Designing a nanobody against a protein tyrosine phosphatase

The site on this protein tyrosine phosphatase from Burkholderiales poses a problem of mixed chemistry. Across its helices, strands and loops, acidic and basic side chains lie among hydrophobic ones, and any polar group that a binder buries needs a partner to replace the water it loses.

Target sequence: MGFQMLEHQLAKTRVLFVCMGNVCRSPVAQAVFEKKLTQSGLAACIEVDSAGTGDHHVGQKPDSRSQHAAAFRGYSLIGQVARQITAEDFDHFDMILAMDWQNMRELQNLAPPQHRHKIELVMRYAQNSDDAEVPDPYYEEQHAFNKVVDYLEDAATGLLDVVKRRAPQPVAA

Starting nanobody: EVQLVESGGGLVQAGGSLRLSCVASGIAALSFSLAWYRQPPGNERDWVATIRWRGTYYADSVKGRFTVSRDNAKNTLYLQMNSLEPEDTATYYCWDRAYEIWGQGTLVTVSS

A model of the two together, with the target as the first chain:
Amino acid sequence: MGFQMLEHQLAKTRVLFVCMGNVCRSPVAQAVFEKKLTQSGLAACIEVDSAGTGDHHVGQKPDSRSQHAAAFRGYSLIGQVARQITAEDFDHFDMILAMDWQNMRELQNLAPPQHRHKIELVMRYAQNSDDAEVPDPYYEEQHAFNKVVDYLEDAATGLLDVVKRRAPQPVAA
Amino acid sequence: EVQLVESGGGLVQAGGSLRLSCVASGIAALSFSLAWYRQPPGNERDWVATIRWRGTYYADSVKGRFTVSRDNAKNTLYLQMNSLEPEDTATYYCWDRAYEIWGQGTLVTVSS
Repeated sequence: MGFQMLEHQLAKTRVLFVCMGNVCRSPVAQAVFEKKLTQSGLAACIEVDSAGTGDHHVGQKPDSRSQHAAAFRGYSLIGQVARQITAEDFDHFDMILAMDWQNMRELQNLAPPQHRHKIELVMRYAQNSDDAEVPDPYYEEQHAFNKVVDYLEDAATGLLDVVKRRAPQPVAA
Repeated sequence: EVQLVESGGGLVQAGGSLRLSCVASGIAALSFSLAWYRQPPGNERDWVATIRWRGTYYADSVKGRFTVSRDNAKNTLYLQMNSLEPEDTATYYCWDRAYEIWGQGTLVTVSS
């Protein structure tokens, strides 16, 4: 009995992580959350993607410092390529998770009014940190990139709990 | 176990076309973000194309010539390669992000 046998069973939740360039923070958020979904058996039914509000980095790989920090913690950014958010993304995704208030403001300006409720700060889901933002590490030392991973692991843990509670669990044979 | 198997590679003359396939087994469905990479002889793997739920994205060197697509019912990712050039010679790999797995590769050789 595979997931495919239930015609039209939709992805339970579709999650988009957003920062400005889609090269430093949102690729890490995607990789961290994808790993947690795979470890929980949800990779095929919870959709994850990332995007940027701007277009200056479209087609680029994630920032090498972010790749280093992620890889040190066991996360791969391989296969990610920066893209700009589109109008269709606001309709398609159920949750659109911003890294900081600047991302939030830009998303609110781009989103059709009926979809603005989908936009939240990703750190809303953090279980251990009170910080509202994932700080932009661009002008900082490697330690700041490592801290981004810490923030996003915290947020992704809480986010995983939310999406798990929504989904009926397949019975393992 | 989850496996990706590429096929469709071979020898082709410049200007020709090939269609690569990447078939998944051991999973109920391909993930939502899939990519093609290629590794030219003696070089590192380079990104070629990515497909997401609605959008496709291409490296500048292949834009307009290559088309990525997927068939979820067959758990298959495709790469249609047209107007092939000798510089396209490489081993082509598919990549599934959610499972963090590569296929074994399929060799494409483009002769001048």

Numbering is sequential along each chain, with no antibody scheme applied. Every structure and every effect of a mutation here is inferred by computation, not measured. Each variant is made from, and compared with, the best design so far, called the parent sequence. Mutations are always in the binder.

1. Problem: Do R97N, A98I and Y99V in CDR3 reduce the binder's predicted affinity for the target? Solution: Yes, they reduce it. A charge and an aromatic ring give way to an amide and branched hydrocarbon. Neither design settles into a reliable pose, so contacts cannot explain the loss. The parent sequence stays.

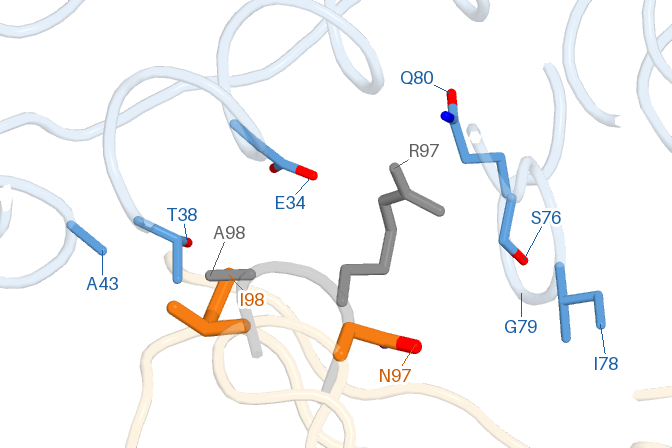
R97N and A98I near the target's Glu34, Thr38 and Ser76, with old side chains gray, new ones orange and target residues blue. These views use one predicted model apiece and draw its polar contacts as dashes; the text counts only contacts that most of the models share.

2. Problem: Is the variant with Y57K in CDR2 and A98L and Y99L in CDR3 expected to keep, gain or lose binding? Solution: It is likely to lose binding. Two aromatic rings go, while a positive charge and two leucines arrive. Placement on the target remains uncertain, leaving the cause unknown, and the mutations are dropped.

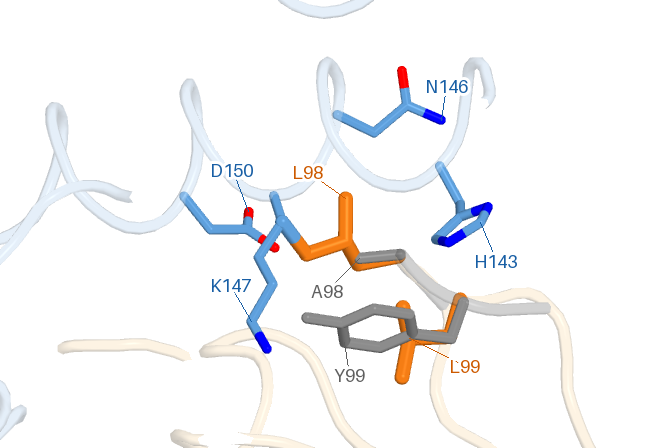
A98L and Y99L near the target's His143, Asn146, Lys147 and Asp150, with the old binder laid onto the new pose.

3. Problem: Indicate whether F32L in CDR1 raises, lowers or preserves predicted binding. Solution: It lowers it. Leucine stays hydrophobic but is smaller and lacks the flat ring. There are no dependable contacts to compare, and the binder keeps Phe32.

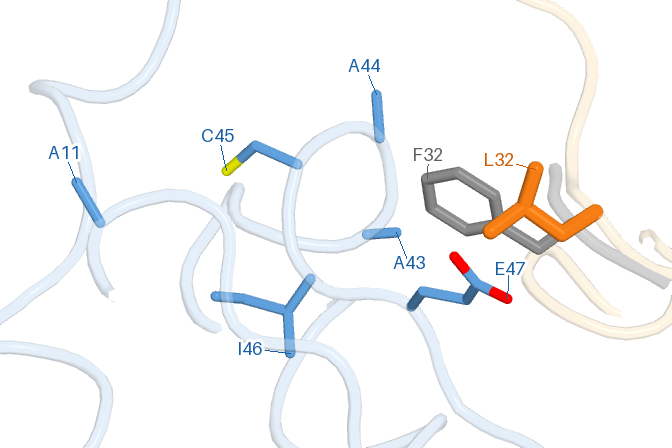
F32L beside the target's Ala11, Ala44, Cys45 and Ile46.

4. Problem: Do F32S, R54F and Y99N, one in each CDR, reduce predicted affinity? Solution: Yes, they do. Two rings become small polar groups, and a charge becomes a ring. The binder still finds no convincing position, so no contact accounts for the result. The parent sequence is unchanged.

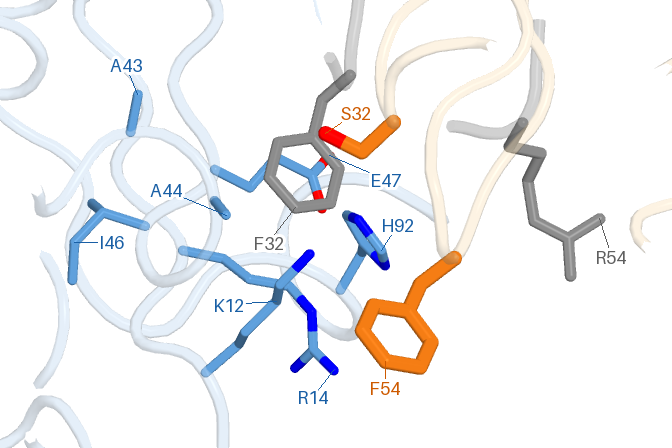
F32S and R54F near the target's Lys12, Arg14, Glu47 and His92.

5. Problem: Should we expect W53Y in CDR2 to keep, gain or lose binding? Solution: It is likely to keep it, at about the same level. One aromatic side chain replaces another, and the pose is uncertain with either. The mutation is not carried forward.

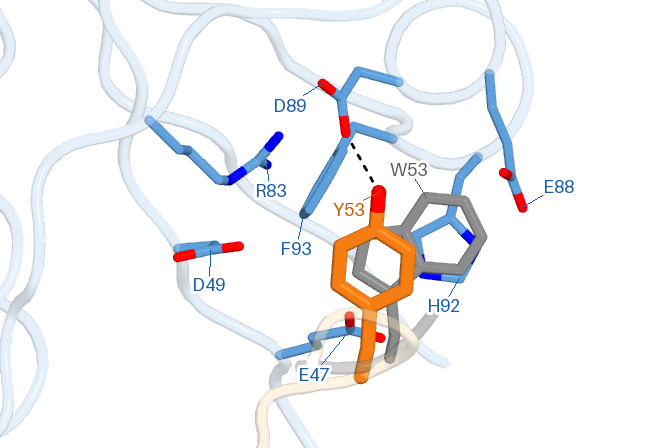
W53Y near the target's Glu88, Asp89, His92 and Phe93.

6. Problem: Indicate whether A28M in CDR1 raises, lowers or preserves modelled binding. Solution: It raises it. The binder now adopts a credible pose, yet its longer, flexible Met28 makes no consistent contact with the target. The benefit may be indirect, perhaps through loop shape. A28M joins the parent sequence.

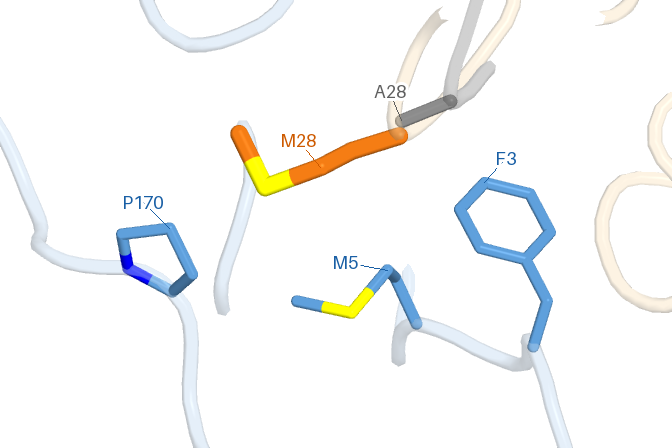
A28M with the target's Phe3, Met5 and Pro170.

7. Problem: Do W53P in CDR2 and R97Q and E100Q in CDR3 reduce predicted affinity? Solution: No, they raise it greatly. The binder's Trp53 lies against the target's Glu88, Asp89, His92 and Phe93, hydrogen bonding to Asp89, whereas Pro53 rests on the target's Glu47. The binder's Arg97 forms a salt bridge with the target's Glu34, bonds to the backbone of Ser76 and Ile78, and touches Gln80; Gln97 instead packs against and hydrogen bonds to Glu34. The binder's Glu100 pairs with the target's Lys35, while Gln100 only grazes Lys35 and the Gly74 to Ser76 loop.

Elsewhere, the binder's Phe32 reaches the target's Cys45, its Arg54 bonds to the target's Thr86 while nearing the like-charged Arg83, and its Arg52 loses a bond to the target's Ser50 backbone. The gain comes despite two lost salt bridges, perhaps because amides cost less to bury and proline stiffens CDR2. No mutation can be credited alone, and all three are carried forward.

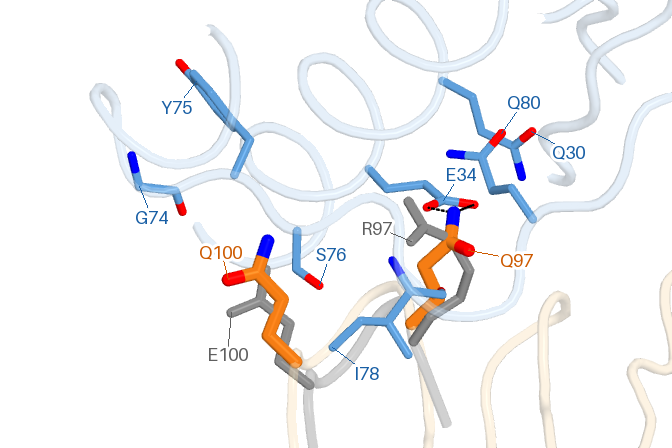
R97Q and E100Q beside the target's Glu34, Gly74, Tyr75 and Ser76.

8. Problem: Is the variant with S31A, R52A and Y99T, one in each CDR, expected to keep, gain or lose binding? Solution: It is likely to lose a great deal. In the parent sequence, Ser31 touches the target's Ala43, and Tyr99 covers the target's Thr38 and Ala43. The binder's Arg52, though near the target's positive Arg83, forms a salt bridge with Asp49 and bonds to the Val81 backbone. Alanine can do neither, and threonine covers less surface than tyrosine; either change might explain why the pose becomes unreliable. The variant is set aside.

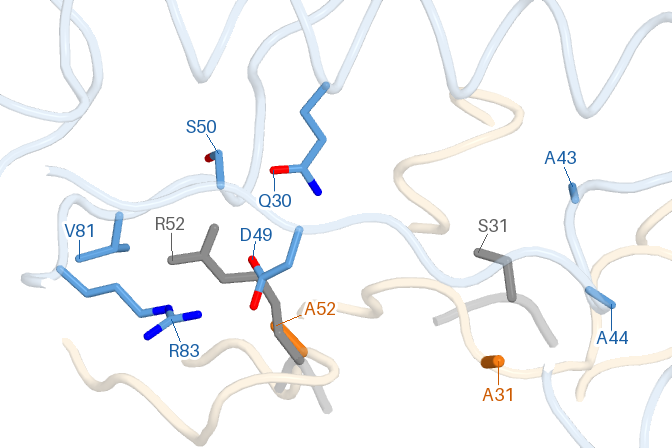
R52A and S31A near the target's Ala43, Asp49, Val81 and Arg83, with the variant laid onto the earlier design's pose.

9. Problem: Indicate whether A29Y and F32P in CDR1 raise, lower or preserve predicted binding. Solution: They lower it sharply. The binder's Ala29 just brushes the target's Ala44, while its Phe32 nestles against the target's Ala11 and Ala44 through Glu47. The variant has no dependable pose. A bulky tyrosine may crowd the loop, or proline may suit this setting poorly, but the pair cannot be separated. Neither is retained here.

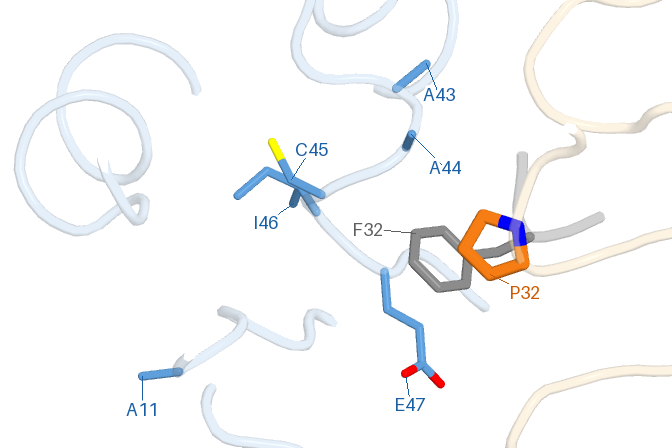
F32P beside the target's Ala11, Ala44, Cys45, Ile46 and Glu47.

10. Problem: Do F32P and S33T in CDR1 reduce predicted affinity? Solution: No, they raise it substantially. Of Phe32's contacts, the binder's Pro32 keeps only the target's Glu47. The binder's Ser33 hydrogen bonds to the target's Gln30 and Glu34, and Thr33 to Gln30 alone. Other binder residues adjust: Met28 meets the target's Ala44, Arg52 bonds to the target's Gln30, and framework Tyr37 moves its backbone partner on the target from Gly79 to Ile78. The binder's Arg54 leaves the target's Thr86 and the repulsive Arg83. Proline and a branched threonine may hold CDR1 in a better-fitting shape. Since F32P also appears in variant 9, its effect seems to depend on its neighbours. Both mutations enter the parent sequence.

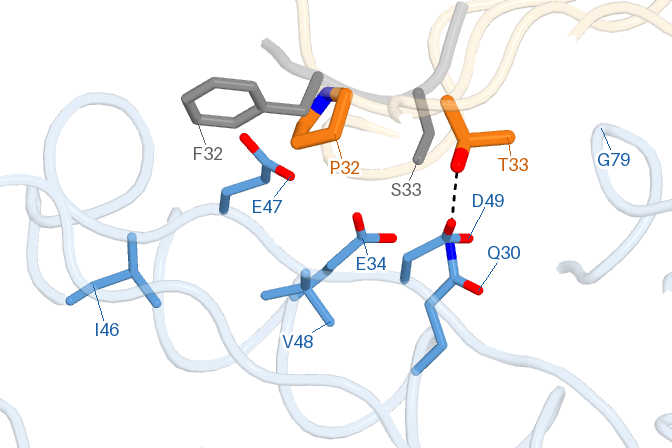
F32P and S33T near the target's Gln30, Glu34 and Glu47.

11. Problem: Would you expect R54K in CDR2 to keep, gain or lose binding? Solution: It is likely to keep it, roughly unchanged. The binder's Arg54 lies along the target's Glu88, His92 and Phe93 and forms a salt bridge with Asp89; Lys54 retains only His92. The binder's Tyr57 gains contact with the target's Val81, and its Gln100 loses a bond to the target's Gly74 backbone. That salt bridge thus appears dispensable, at least while the positive charge remains. Arg54 stays.

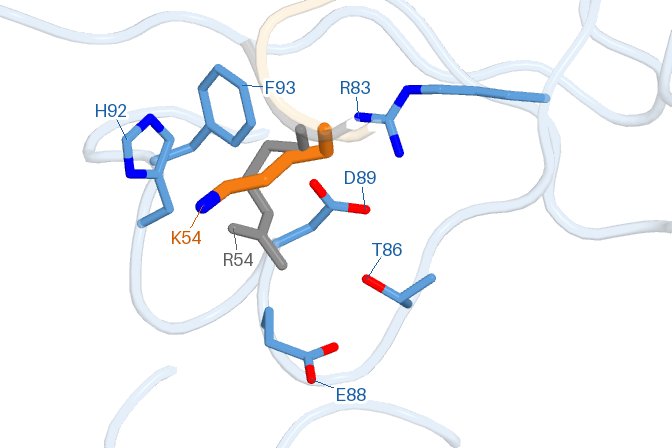
R54K beside the target's Glu88, Asp89, His92 and Phe93.

12. Problem: Indicate whether A35N in CDR1, with Y99N and Q100E in CDR3, raises, lowers or preserves computed binding. Solution: The combination lowers it greatly. In the parent sequence, Ala35 skims the target's Gly79, Tyr99 covers the target's Thr38 and Ala43, and Gln100 lies against the target's Tyr75 and Ser76, bonding to the Gly74 and Ser76 backbone. The variant has no clear pose. Glutamate cannot donate hydrogen bonds to backbone carbonyls as glutamine can, though the lost ring or crowding at position 35 could also matter. All three are dropped.

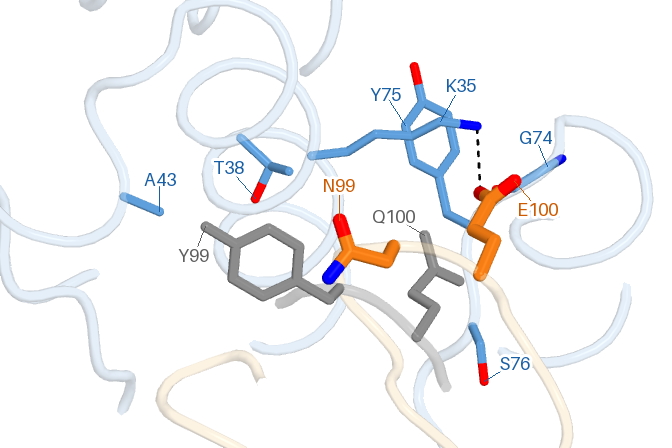
Q100E and Y99N near the target's Thr38, Ala43, Gly74 and Ser76.

13. Problem: Do P53E in CDR2 and Y99E in CDR3 reduce predicted affinity? Solution: Yes, severely. The binder's Pro53 rests on the target's Glu47 and Asp49, where another acid would probably be repelled. Glutamate is also an unlikely substitute for the binder's Tyr99 against the target's uncharged Thr38 and Ala43. The pose becomes uncertain, and the parent sequence stands.

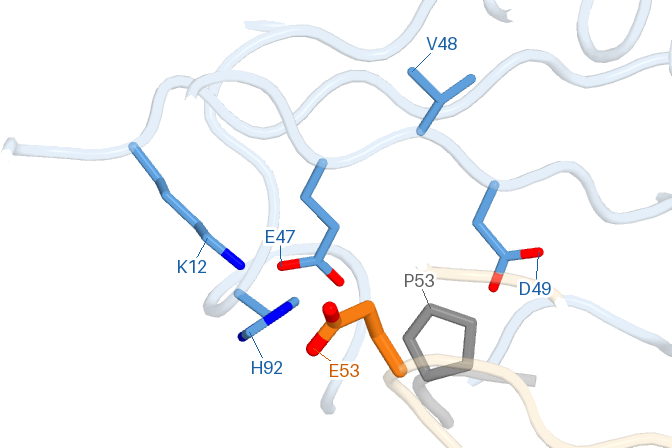
P53E near the target's Lys12, Glu47 and Asp49.

14. Problem: Is the variant with T33S in CDR1 and A98L in CDR3 expected to keep, gain or lose binding? Solution: It is likely to lose much of it. The binder's Thr33 bonds to the target's Gln30, and its Ala98 sits against the target's Glu34; the variant cannot be placed reliably. Serine keeps the hydroxyl but lacks a methyl that may shape the loop, while leucine may be too large beside Glu34. Neither is adopted.

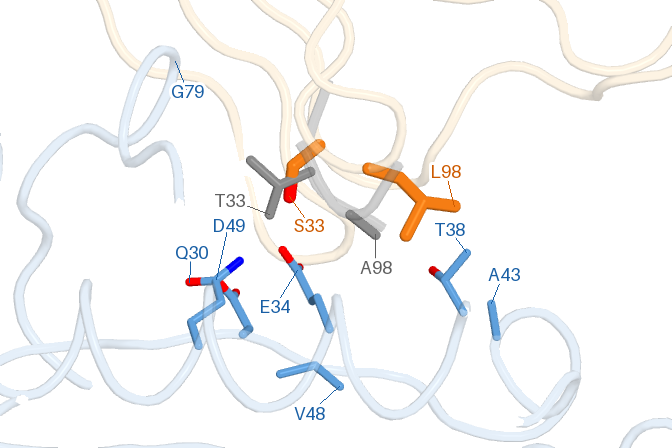
A98L and T33S near the target's Gln30, Glu34 and Thr38.

15. Problem: Indicate whether Y57L in CDR2, with W95Y and Y99L in CDR3, raises, lowers or preserves predicted binding. Solution: The combination lowers it steeply. In the parent sequence, Tyr57 leans on the target's Arg83, Trp95 on the target's Ser76 and Ile78, and Tyr99 on the target's Thr38 and Ala43. Each replacement shrinks or removes an aromatic surface, which plausibly explains why no trustworthy pose remains. The variant is discarded.

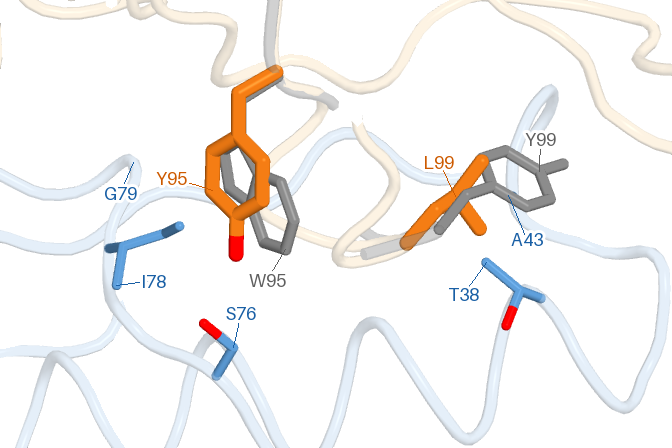
W95Y and Y99L near the target's Thr38, Ala43, Ser76 and Ile78, with the variant laid onto the earlier design's pose.

The best design overall is variant 10, carrying A28M, F32P, S33T, W53P, R97Q and E100Q. It is predicted to bind far better than the start, with a confidently modelled interface.

Final sequence: EVQLVESGGGLVQAGGSLRLSCVASGIMALSPTLAWYRQPPGNERDWVATIRPRGTYYADSVKGRFTVSRDNAKNTLYLQMNSLEPEDTATYYCWDQAYQIWGQGTLVTVSS

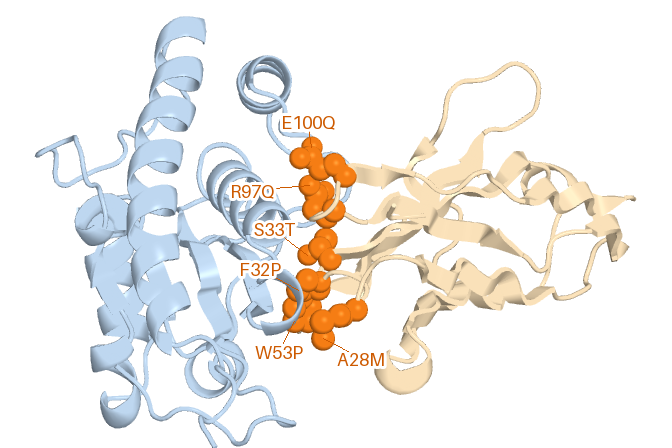
The final complex, with the target pale blue, the binder pale orange and side chains that differ from the start as orange spheres.

What does this target want? The predictions favor neutral hydrogen bonding and aromatic packing along its Gly74 to Val81 loop. The binder's Gln97, Gln100, Tyr37 and Thr50 bond to that backbone, while its Trp47, Trp95 and Trp102 pack against the loop. The binder's Arg52 supplies a positive partner for the target's Asp49 and, like its Thr33, bonds to the target's Gln30. The favored design also has prolines at 32 and 53 against the target's Glu47, methionine at 28, a small residue at 98, and tyrosines at 57 and 99. Position 54 accepts either arginine or lysine.

The predictions discourage acids at binder positions 53, 99 and 100, added bulk at 29, 35 and 98, stripping Arg52, and shrinking the aromatic side chains. Every variant replacing Tyr99 fares worse. Each of these warnings comes from mutations made in combination, so none is established for a single position.